# Fitting a helical minibinder to a Syntrophoarchaeum membrane protein

The surface covered by this binder was mostly helical and oily, a stretch of phenylalanines, methionines and aliphatic side chains broken by a few polar groups. It belongs to a membrane protein from Syntrophoarchaeum, and the sequence used may be just one domain. A 72-residue minibinder lay across it with two helices.

Target sequence: MNGIEMSFDLLKTVAAFALFVYTIRMAGSVRRGTTAWVFFAMMGAFFVFARIYDWIGLIAPIVAGTVPAWEMMFTLSEELSNLFAIFCGMMGVKELYDVMVR

Starting binder: DIIDVAADIADIVIDALLKVIDDAIDNEDDEDDKKFLRFLKSFLKGFKKKVKKFLKKAKKELKEVKEEEEEE

The two are predicted to dock like this:
């Protein structure tokens, strides 16, 4: 159980950083559709923030012993970051569609 | 500590976004797109302040709890 959860947490972290790095590079490189790639980079950034909040929530109880209010706040922050990431990705796809299909 | 690392990562990520947005504003011809990019910039600046404030507050509170336990 713990090993499986740790493996997925690591994979999500690697994927989030890779997504952010490549979307930032795309946003700085493209001549058309820059706004779409800005949205994709924001999506990557919010996924990275979700990973940060997840790891802090995992580690903080070990270091401090008990911080129940902070655990809930970090969990809520993680879920909100995931939601904002999805919204940013939706806007990026819409912008990319408008640029490339039309 | 872990919260300090998190704050540094947040700074790097948001500063990279702000730089890309500034470059995009400079290169964009459509005034409606420029307005939207400026809105995103303002949003991210405010978000950066809130995230750093949140992490700093959390670090201070965890440090105080840890010190109280050691003094007992």
């Amino acid at each position: 159980m713990n090993g499986i959860e740790m493996s997925f947490d690591l994979l999500k972290t690697v994927a989030a950083f890779a997504l952010f790095v490549y979307t930032i590079r795309m946003a700085g490189s493209v001549r058309r559709g820059t706004t779409a790639w800005v949205f994709f980079a924001m999506m990557g950034a919010f996924f990275v923030f979700a990973r940060i909040y997840d790891w802090i929530g995992l580690i903080a109880p070990i270091v401090a012993g008990t911080v129940p209010a902070w655990e809930m706040m970090f969990t809520l922050s993680e879920e909100l970051s995931n939601l904002f990431a999805i919204f940013c990705g939706m806007m990026g796809v819409k912008e990319l569609y408008d640029v490339m299909v039309r | 500590d872990i919260i300090d690392v998190a704050a540094d990562i947040a700074d790097i990520v948001i500063d990279a976004l702000l730089k890309v947005i500034d470059d995009a504003i400079d290169n964009e011809d459509d005034e409606d797109d420029k307005k939207f990019l400026r809105f995103l910039k303002s949003f991210l600046k405010g978000f950066k302040k809130k995230v750093k404030k949140f992490l700093k507050k959390a670090k201070k509170e965890l440090k105080e709890v840890k010190e109280e336990e050691e003094e007992e």

All structures and binding outcomes here were computed, and none was measured. A script chose the changes, and each candidate was built on and compared with the working design, the best one up to that point.

## V51L

V51L, in the binder's second helix, left predicted binding about the same. Valine had only grazed the target's Tyr53, and the longer leucine rested against it, but binder Ala10 lost contact with target Phe49. The change was not kept.

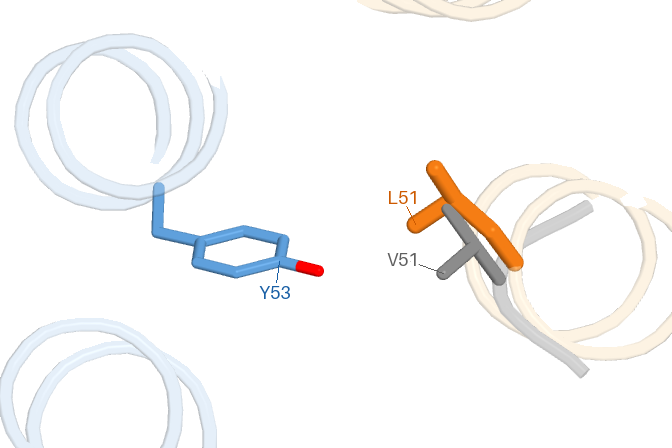
V51L beside target Tyr53, with the old side chain in gray, the new one in orange and target residues in blue. The close-ups each come from a single predicted structure, whose polar contacts are dashed; the discussion ignores those that don't recur across predictions.

## A6I

The calculation disfavored A6I, in the first helix. Alanine had sat just within reach of the target's Ile52 and Ile56, and with isoleucine the model could not place the binder reliably. A branched side chain may have been too bulky for the gap, and alanine stayed.

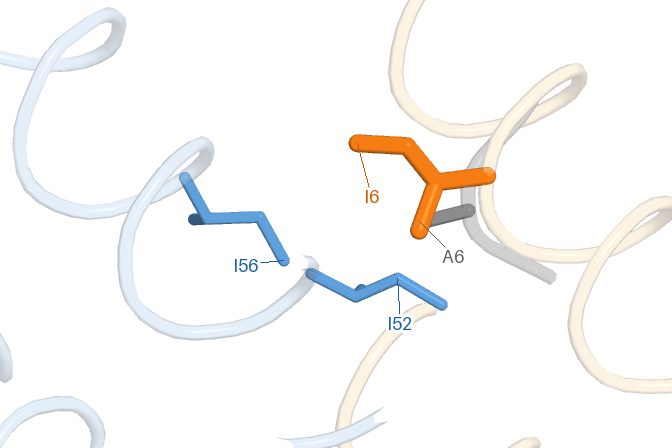
A6I with target Ile52 and Ile56.

## F36L

With F36L, in the second helix, the binder was predicted to bind far better. Leucine kept the contact with target Phe39, while binder Asp33, Leu40 and Phe43 gained contacts with target Thr35, Phe39 and Phe46, respectively. Removing the rigid ring perhaps let this part of the helix settle closer. This candidate became the working design.

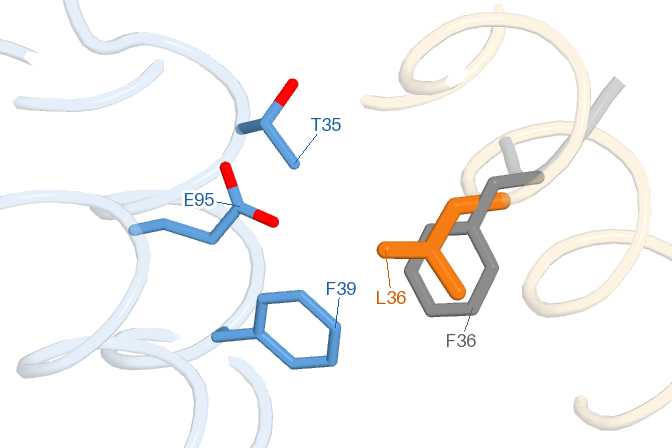
F36L with target Thr35, Phe39 and Glu95.

## A10Y, E61F and K66L

Together, A10Y, E61F and K66L made binding less likely, by the model. In the first helix, Tyr10 reached beyond target Phe49 to Ile52 and hydrogen-bonded to Tyr53. Late in the second, Phe61 added target Val67 to the existing Trp70 contact, and Leu66 leaned on Val63, which lysine had only brushed. These added contacts did not explain the decline, and all three changes were dropped.

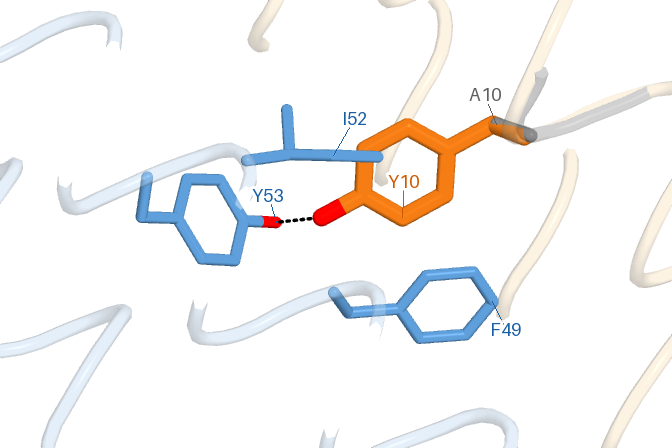
A10Y with target Phe49, Ile52 and Tyr53.

## L37F

The calculation was indifferent to L37F. The ring met the same target residues as leucine, Thr35 and Val38. Farther along the second helix, Glu61 gained a hydrogen bond to target Trp70, but binder Asp33 drew away from target Thr35 and Glu95, and binder Leu44 from Met42. Leucine remained.

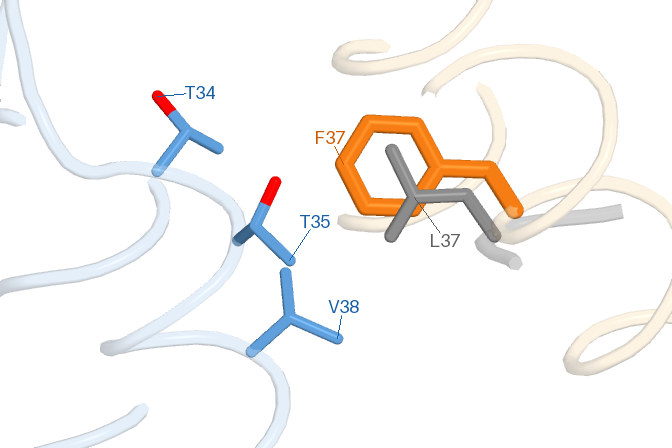
L37F with target Thr34, Thr35 and Val38.

## I3L, V51N and F54L

The combination of I3L, V51N and F54L was predicted to bind better. Near the binder's N-terminus, Leu3 lay against target Ile56 and Trp70, where isoleucine had hardly reached Ile56. In the second helix, Asn51 hydrogen-bonded to target Tyr53, a natural partner for an amide, and Leu54 kept phenylalanine's contacts with Tyr53, Met73 and Phe74. Binder Phe43 and Leu55 also picked up target Phe84 and Phe74, respectively. No single change could be credited, and all three were carried forward.

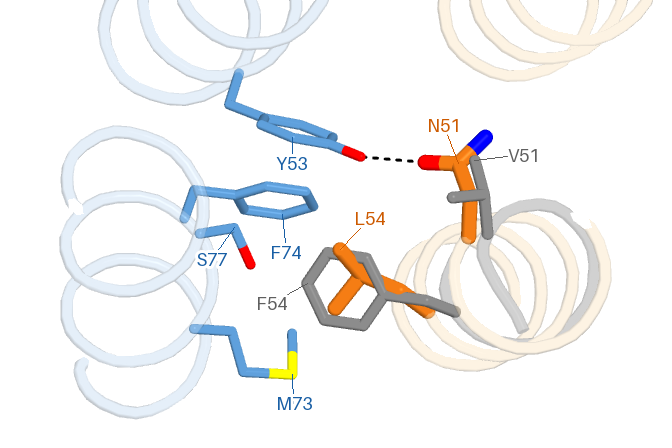
F54L and V51N with target Tyr53, Met73, Phe74 and Ser77.

## L17I, F47M and N51W

L17I, F47M and N51W were strongly disfavored by the calculation, which found no dependable arrangement for the complex. In the first helix, Leu17 had nestled among target Phe20, Ile24, Ala41 and Met42. In the second, Phe47 had met target Phe46 and Phe49, and Asn51 had supplied the hydrogen bond to Tyr53. Disturbing any of these could have been responsible, and the set was discarded.

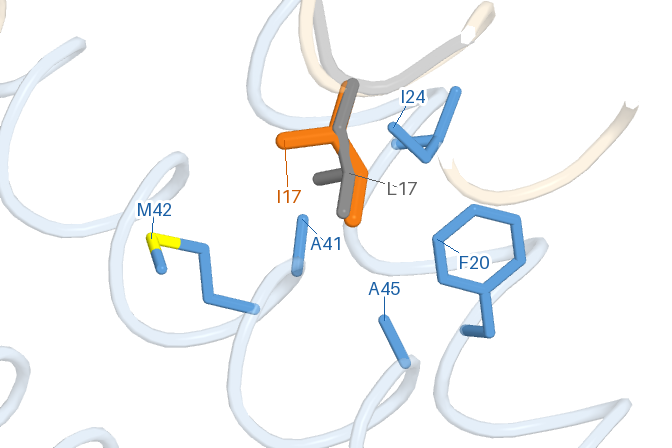
L17I with target Phe20, Ile24, Ala41, Met42 and Ala45.

## L40A

L40A, in the second helix, made the binder more likely to bind, by the model. Alanine gave up leucine's contact with target Phe39 but still touched Met42. Meanwhile binder Leu36 gained target Met91, Leu37 gained Thr35, and Phe47 gained Tyr53. The smaller side chain may have let its neighbors fit more closely, and it entered the working design.

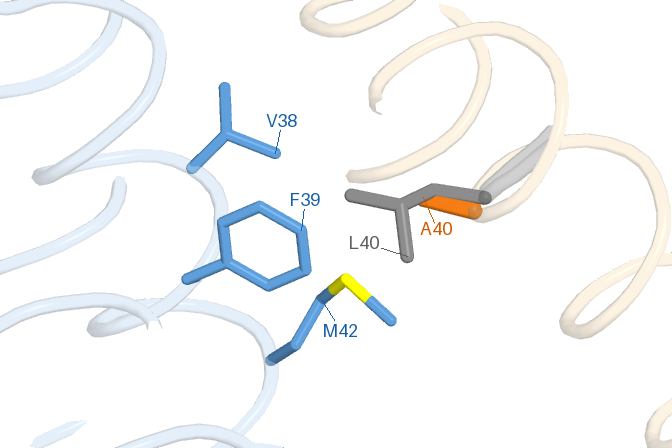
L40A with target Val38, Phe39 and Met42.

## A40R, L54I and V65I

Predicted binding was far worse with A40R, L54I and V65I, all in the second helix. Arg40 looked well connected, touching target Phe39 and Met42, hydrogen-bonding to the Thr35 backbone and forming a salt bridge with Glu95. Ile65 made fuller contact with target Ala64 than valine had. However, Ile54 lost target Tyr53, and binder Asp33 and Leu36 lost Thr35 and Phe39, respectively. The new polar bonds may not have repaid the disturbed packing, and nothing was kept.

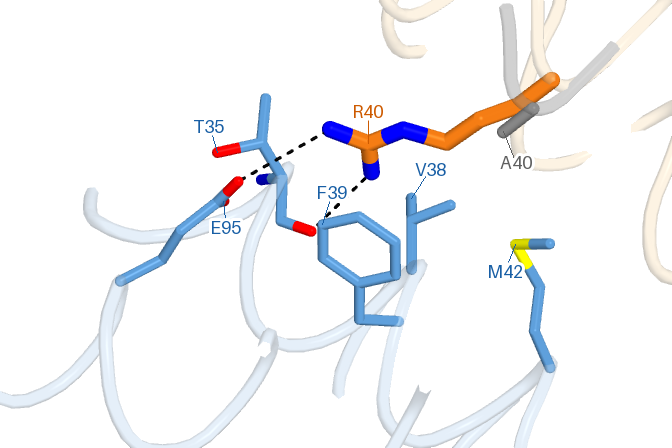
A40R with target Thr35, Val38, Phe39, Met42 and Glu95.

## F47T and L54M

The calculation disfavored the second-helix pair F47T and L54M. Thr47 still touched target Phe46 and Phe49 but no longer Tyr53, while Met54 kept leucine's partners and added Ser77. Replacing a broad ring with a small polar group amid aromatics was a plausible cost, though the two changes were not separated. Both were rejected.

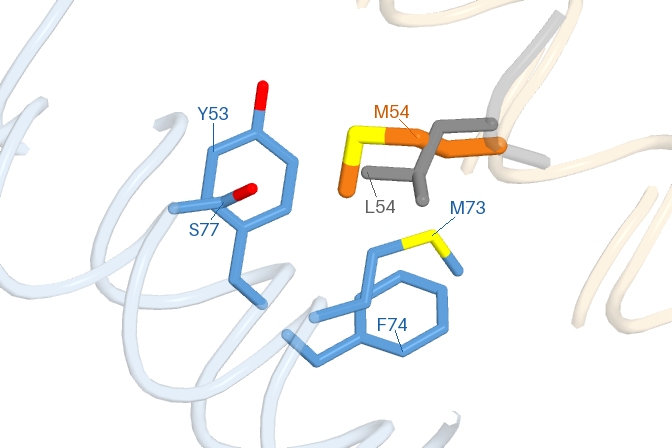
L54M with target Tyr53, Met73, Phe74 and Ser77.

## I14F

By the model, I14F made binding neither more nor less likely. The new ring on the first helix met target Phe49, just as isoleucine had, while binder Ala10 lost touch with that residue. The extra bulk found no new partner and was not adopted.

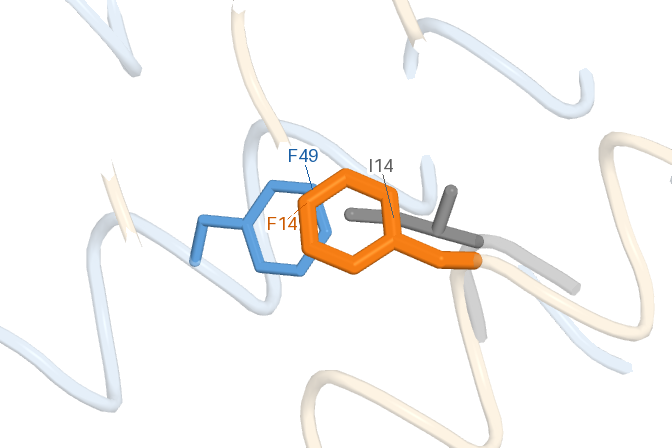
I14F with target Phe49.

## L44K, L54I and L62R

A candidate with L44K, L54I and L62R in the second helix was predicted to bind far worse. Lys44 kept target Met42 and Phe46 but brought a charge to those oily neighbors, and Arg62 added target Trp70 to its Ala64 contact. Ile54 held only Met73, losing Tyr53 and Phe74. Isoleucine had again lost Tyr53 here, suggesting that branching near the backbone fitted poorly, although the charges could also have contributed. The working design stood.

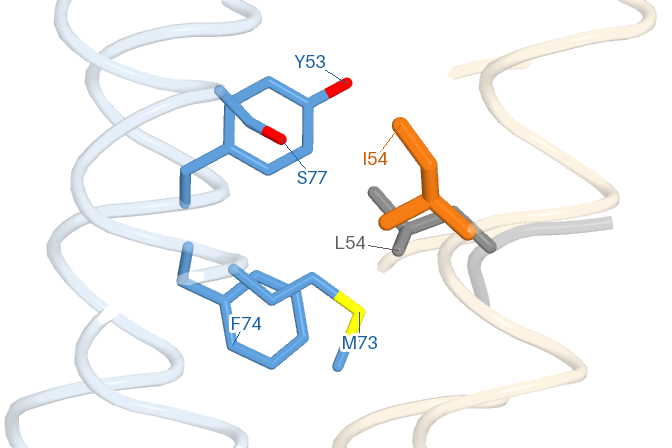
L54I with target Tyr53, Met73, Phe74 and Ser77.

## V13E

V13E, in the first helix, lowered the modelled likelihood of binding. Valine had sat among target Phe20, Ala45 and Phe49. Glutamate traded Ala45 for Val48, and binder Ile9 and Leu62 lost target Phe17 and Ala64, respectively. A carboxylate with no polar partner was probably costly in this nonpolar pocket, so valine was retained.

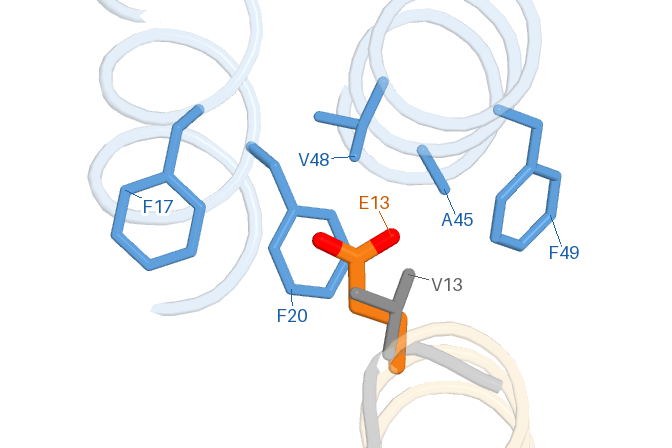
V13E with target Phe17, Phe20, Ala45, Val48 and Phe49.

## L44I and L55F

The calculation favored L44I with L55F, both in the second helix. Ile44 preserved the contacts with target Met42 and Phe46. Leu55 had touched only target Phe74, whereas Phe55 also spanned Tyr53 and Ile56. Binder Ala6, Glu61 and Val65 gained target Ile56, Ala69 and Val67, respectively, though Phe47 lost Tyr53. The ring's wider reach offered a plausible explanation, but neither change was tested alone. Both joined the working design.

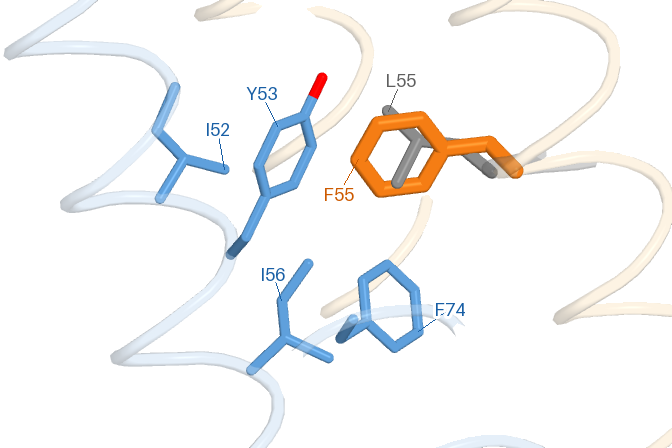
L55F with target Ile52, Tyr53, Ile56 and Phe74.

## A16S, L37Y and A40F

A16S, L37Y and A40F left the binder much less likely to bind, by the model. In the first helix, Ser16 pressed on target Phe20, which alanine had only skimmed. In the second, Tyr37 hydrogen-bonded to target Thr35 but lost Val38, while Phe40 added Val38 to alanine's contacts with Phe39 and Met42. Binder Ile21 and Asp33 were parted from target Val38 and Thr35, respectively. The neighboring rings may have crowded this end of the interface, and the candidate was set aside.

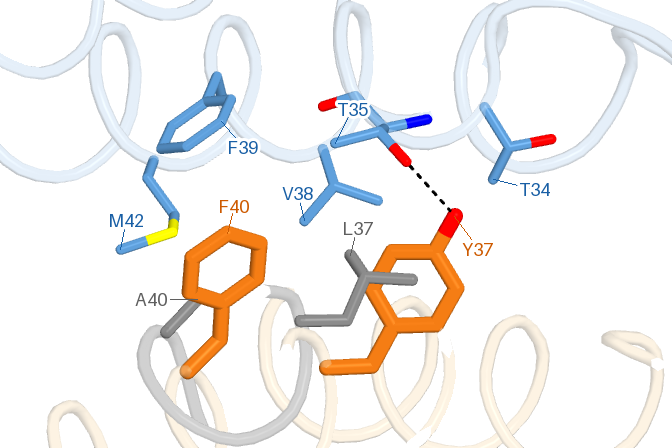
A40F and L37Y with target Thr34, Thr35, Val38, Phe39 and Met42.

## I9A

Predicted binding hardly moved with I9A. Isoleucine had touched target Phe17 and Ile52 from the first helix, and alanine kept only a faint contact with Ile52. Those contacts apparently contributed little, but with no gain, isoleucine stayed.

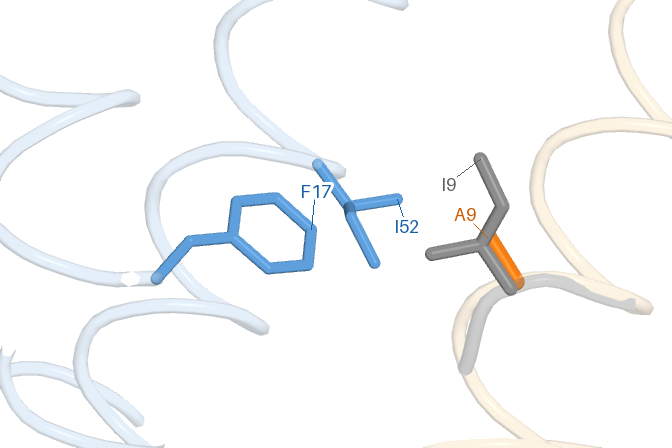
I9A with target Phe17 and Ile52.

## I14F, A40M and F47Y

I14F, A40M and F47Y were, as a group, neither favored nor disfavored by the calculation. Phe14 again met target Phe49, and Met40 extended to Val38. Tyr47 kept target Phe46 and Phe49, added Phe84, and hydrogen-bonded to Tyr53 and Ser81. Against that, binder Leu36 lost target Met91 and Glu95, and Asp33 lost Thr35. The group was not kept, but it suggested that position 40 could accommodate a longer, flexible side chain.

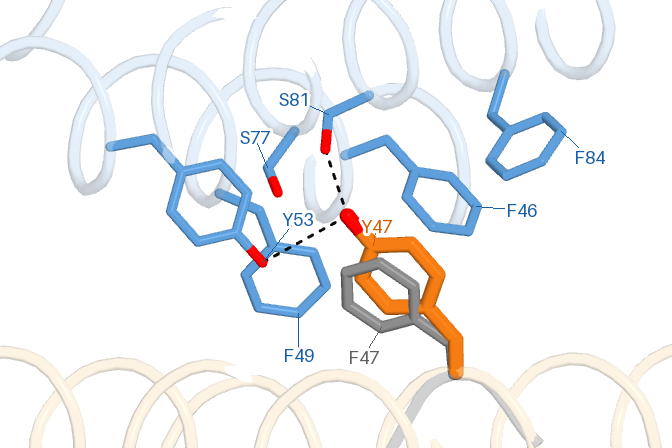
F47Y with target Phe46, Phe49, Tyr53, Ser77, Ser81 and Phe84.

## L17Y and L36Y

With L17Y and L36Y, the binder was predicted to bind worse. Tyr17 added target Phe20 and Val38 to leucine's Ala41 and Met42, with a hydrogen bond to the Val38 backbone. Tyr36 kept target Phe39 and Glu95 but lost Met91. The result agreed with the earlier preference for leucine over a ring at 36, although Tyr17 could share the blame. Both leucines remained.

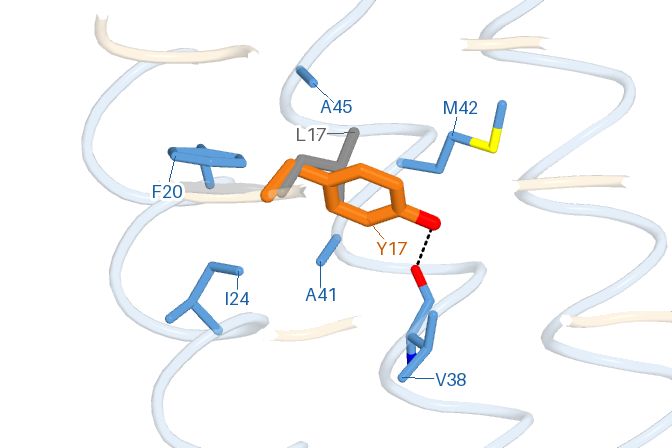
L17Y with target Phe20, Ile24, Val38, Ala41, Met42 and Ala45.

## F47Y

On its own, F47Y was predicted to bind about as well as the working design. Tyrosine again kept target Phe46 and Phe49, reached Phe84, and hydrogen-bonded to Tyr53 and Ser81. The cost of burying its hydroxyl may have offset those bonds, and phenylalanine stayed.

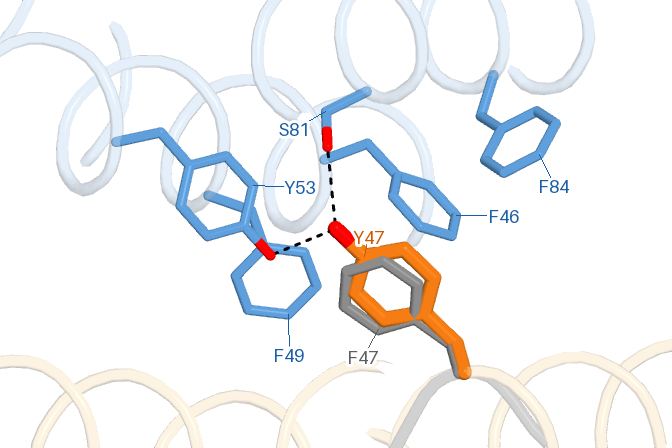
F47Y with target Phe46, Phe49, Tyr53, Ser81 and Phe84.

## The final design

The best design carried I3L, F36L, L40A, L44I, V51N, F54L and L55F. It was predicted to bind far better than the starting binder, with a confidently modelled interface.

Final binder: DILDVAADIADIVIDALLKVIDDAIDNEDDEDDKKLLRFAKSFIKGFKKKNKKLFKKAKKELKEVKEEEEEE

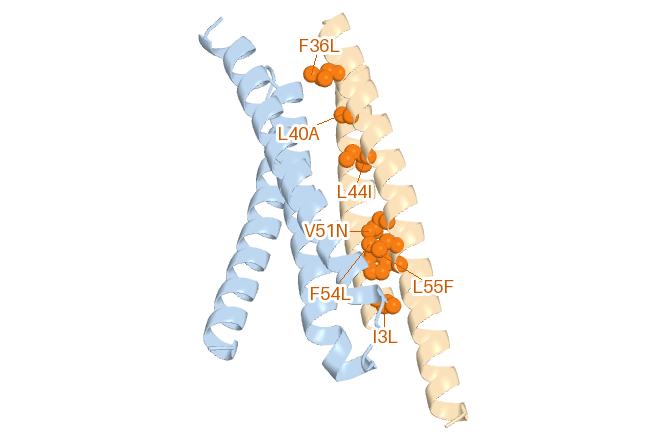
The final complex, with the target in pale blue, the binder in pale orange and side chains that differ from the start as orange spheres.

## What this target wants

The predictions favored a mostly nonpolar face with side chains sized to their sites. On the binder's first helix, that meant a small residue at 6 beside target Ile56, a hydrophobic one at 13 among Phe20, Ala45 and Phe49, and leucine at 17 against Ala41 and Met42. Positions 9 and 14 were more forgiving.

On the second helix, the clearest preferences were leucine at 36 and alanine at 40, around target Phe39 and Met42. Either phenylalanine or tyrosine suited 47, beside target Phe46 and Phe49, with Ile44 nearby. Around target Tyr53, Ile56, Trp70 and Phe74, the favored design combined Leu3, a hydrogen-bonding Asn51, Leu54 and an aromatic Phe55, though these were supported only in groups.

The calculations argued against isoleucine at 6, glutamate at 13 and a ring at 36. Less certainly, since other changes came with them, they disfavored isoleucine at 54, arginine or phenylalanine at 40, lysine at 44 and threonine at 47. Extra hydrogen bonds or a salt bridge did not reliably improve predicted binding, while every favored step brought new nonpolar contacts elsewhere along the binder.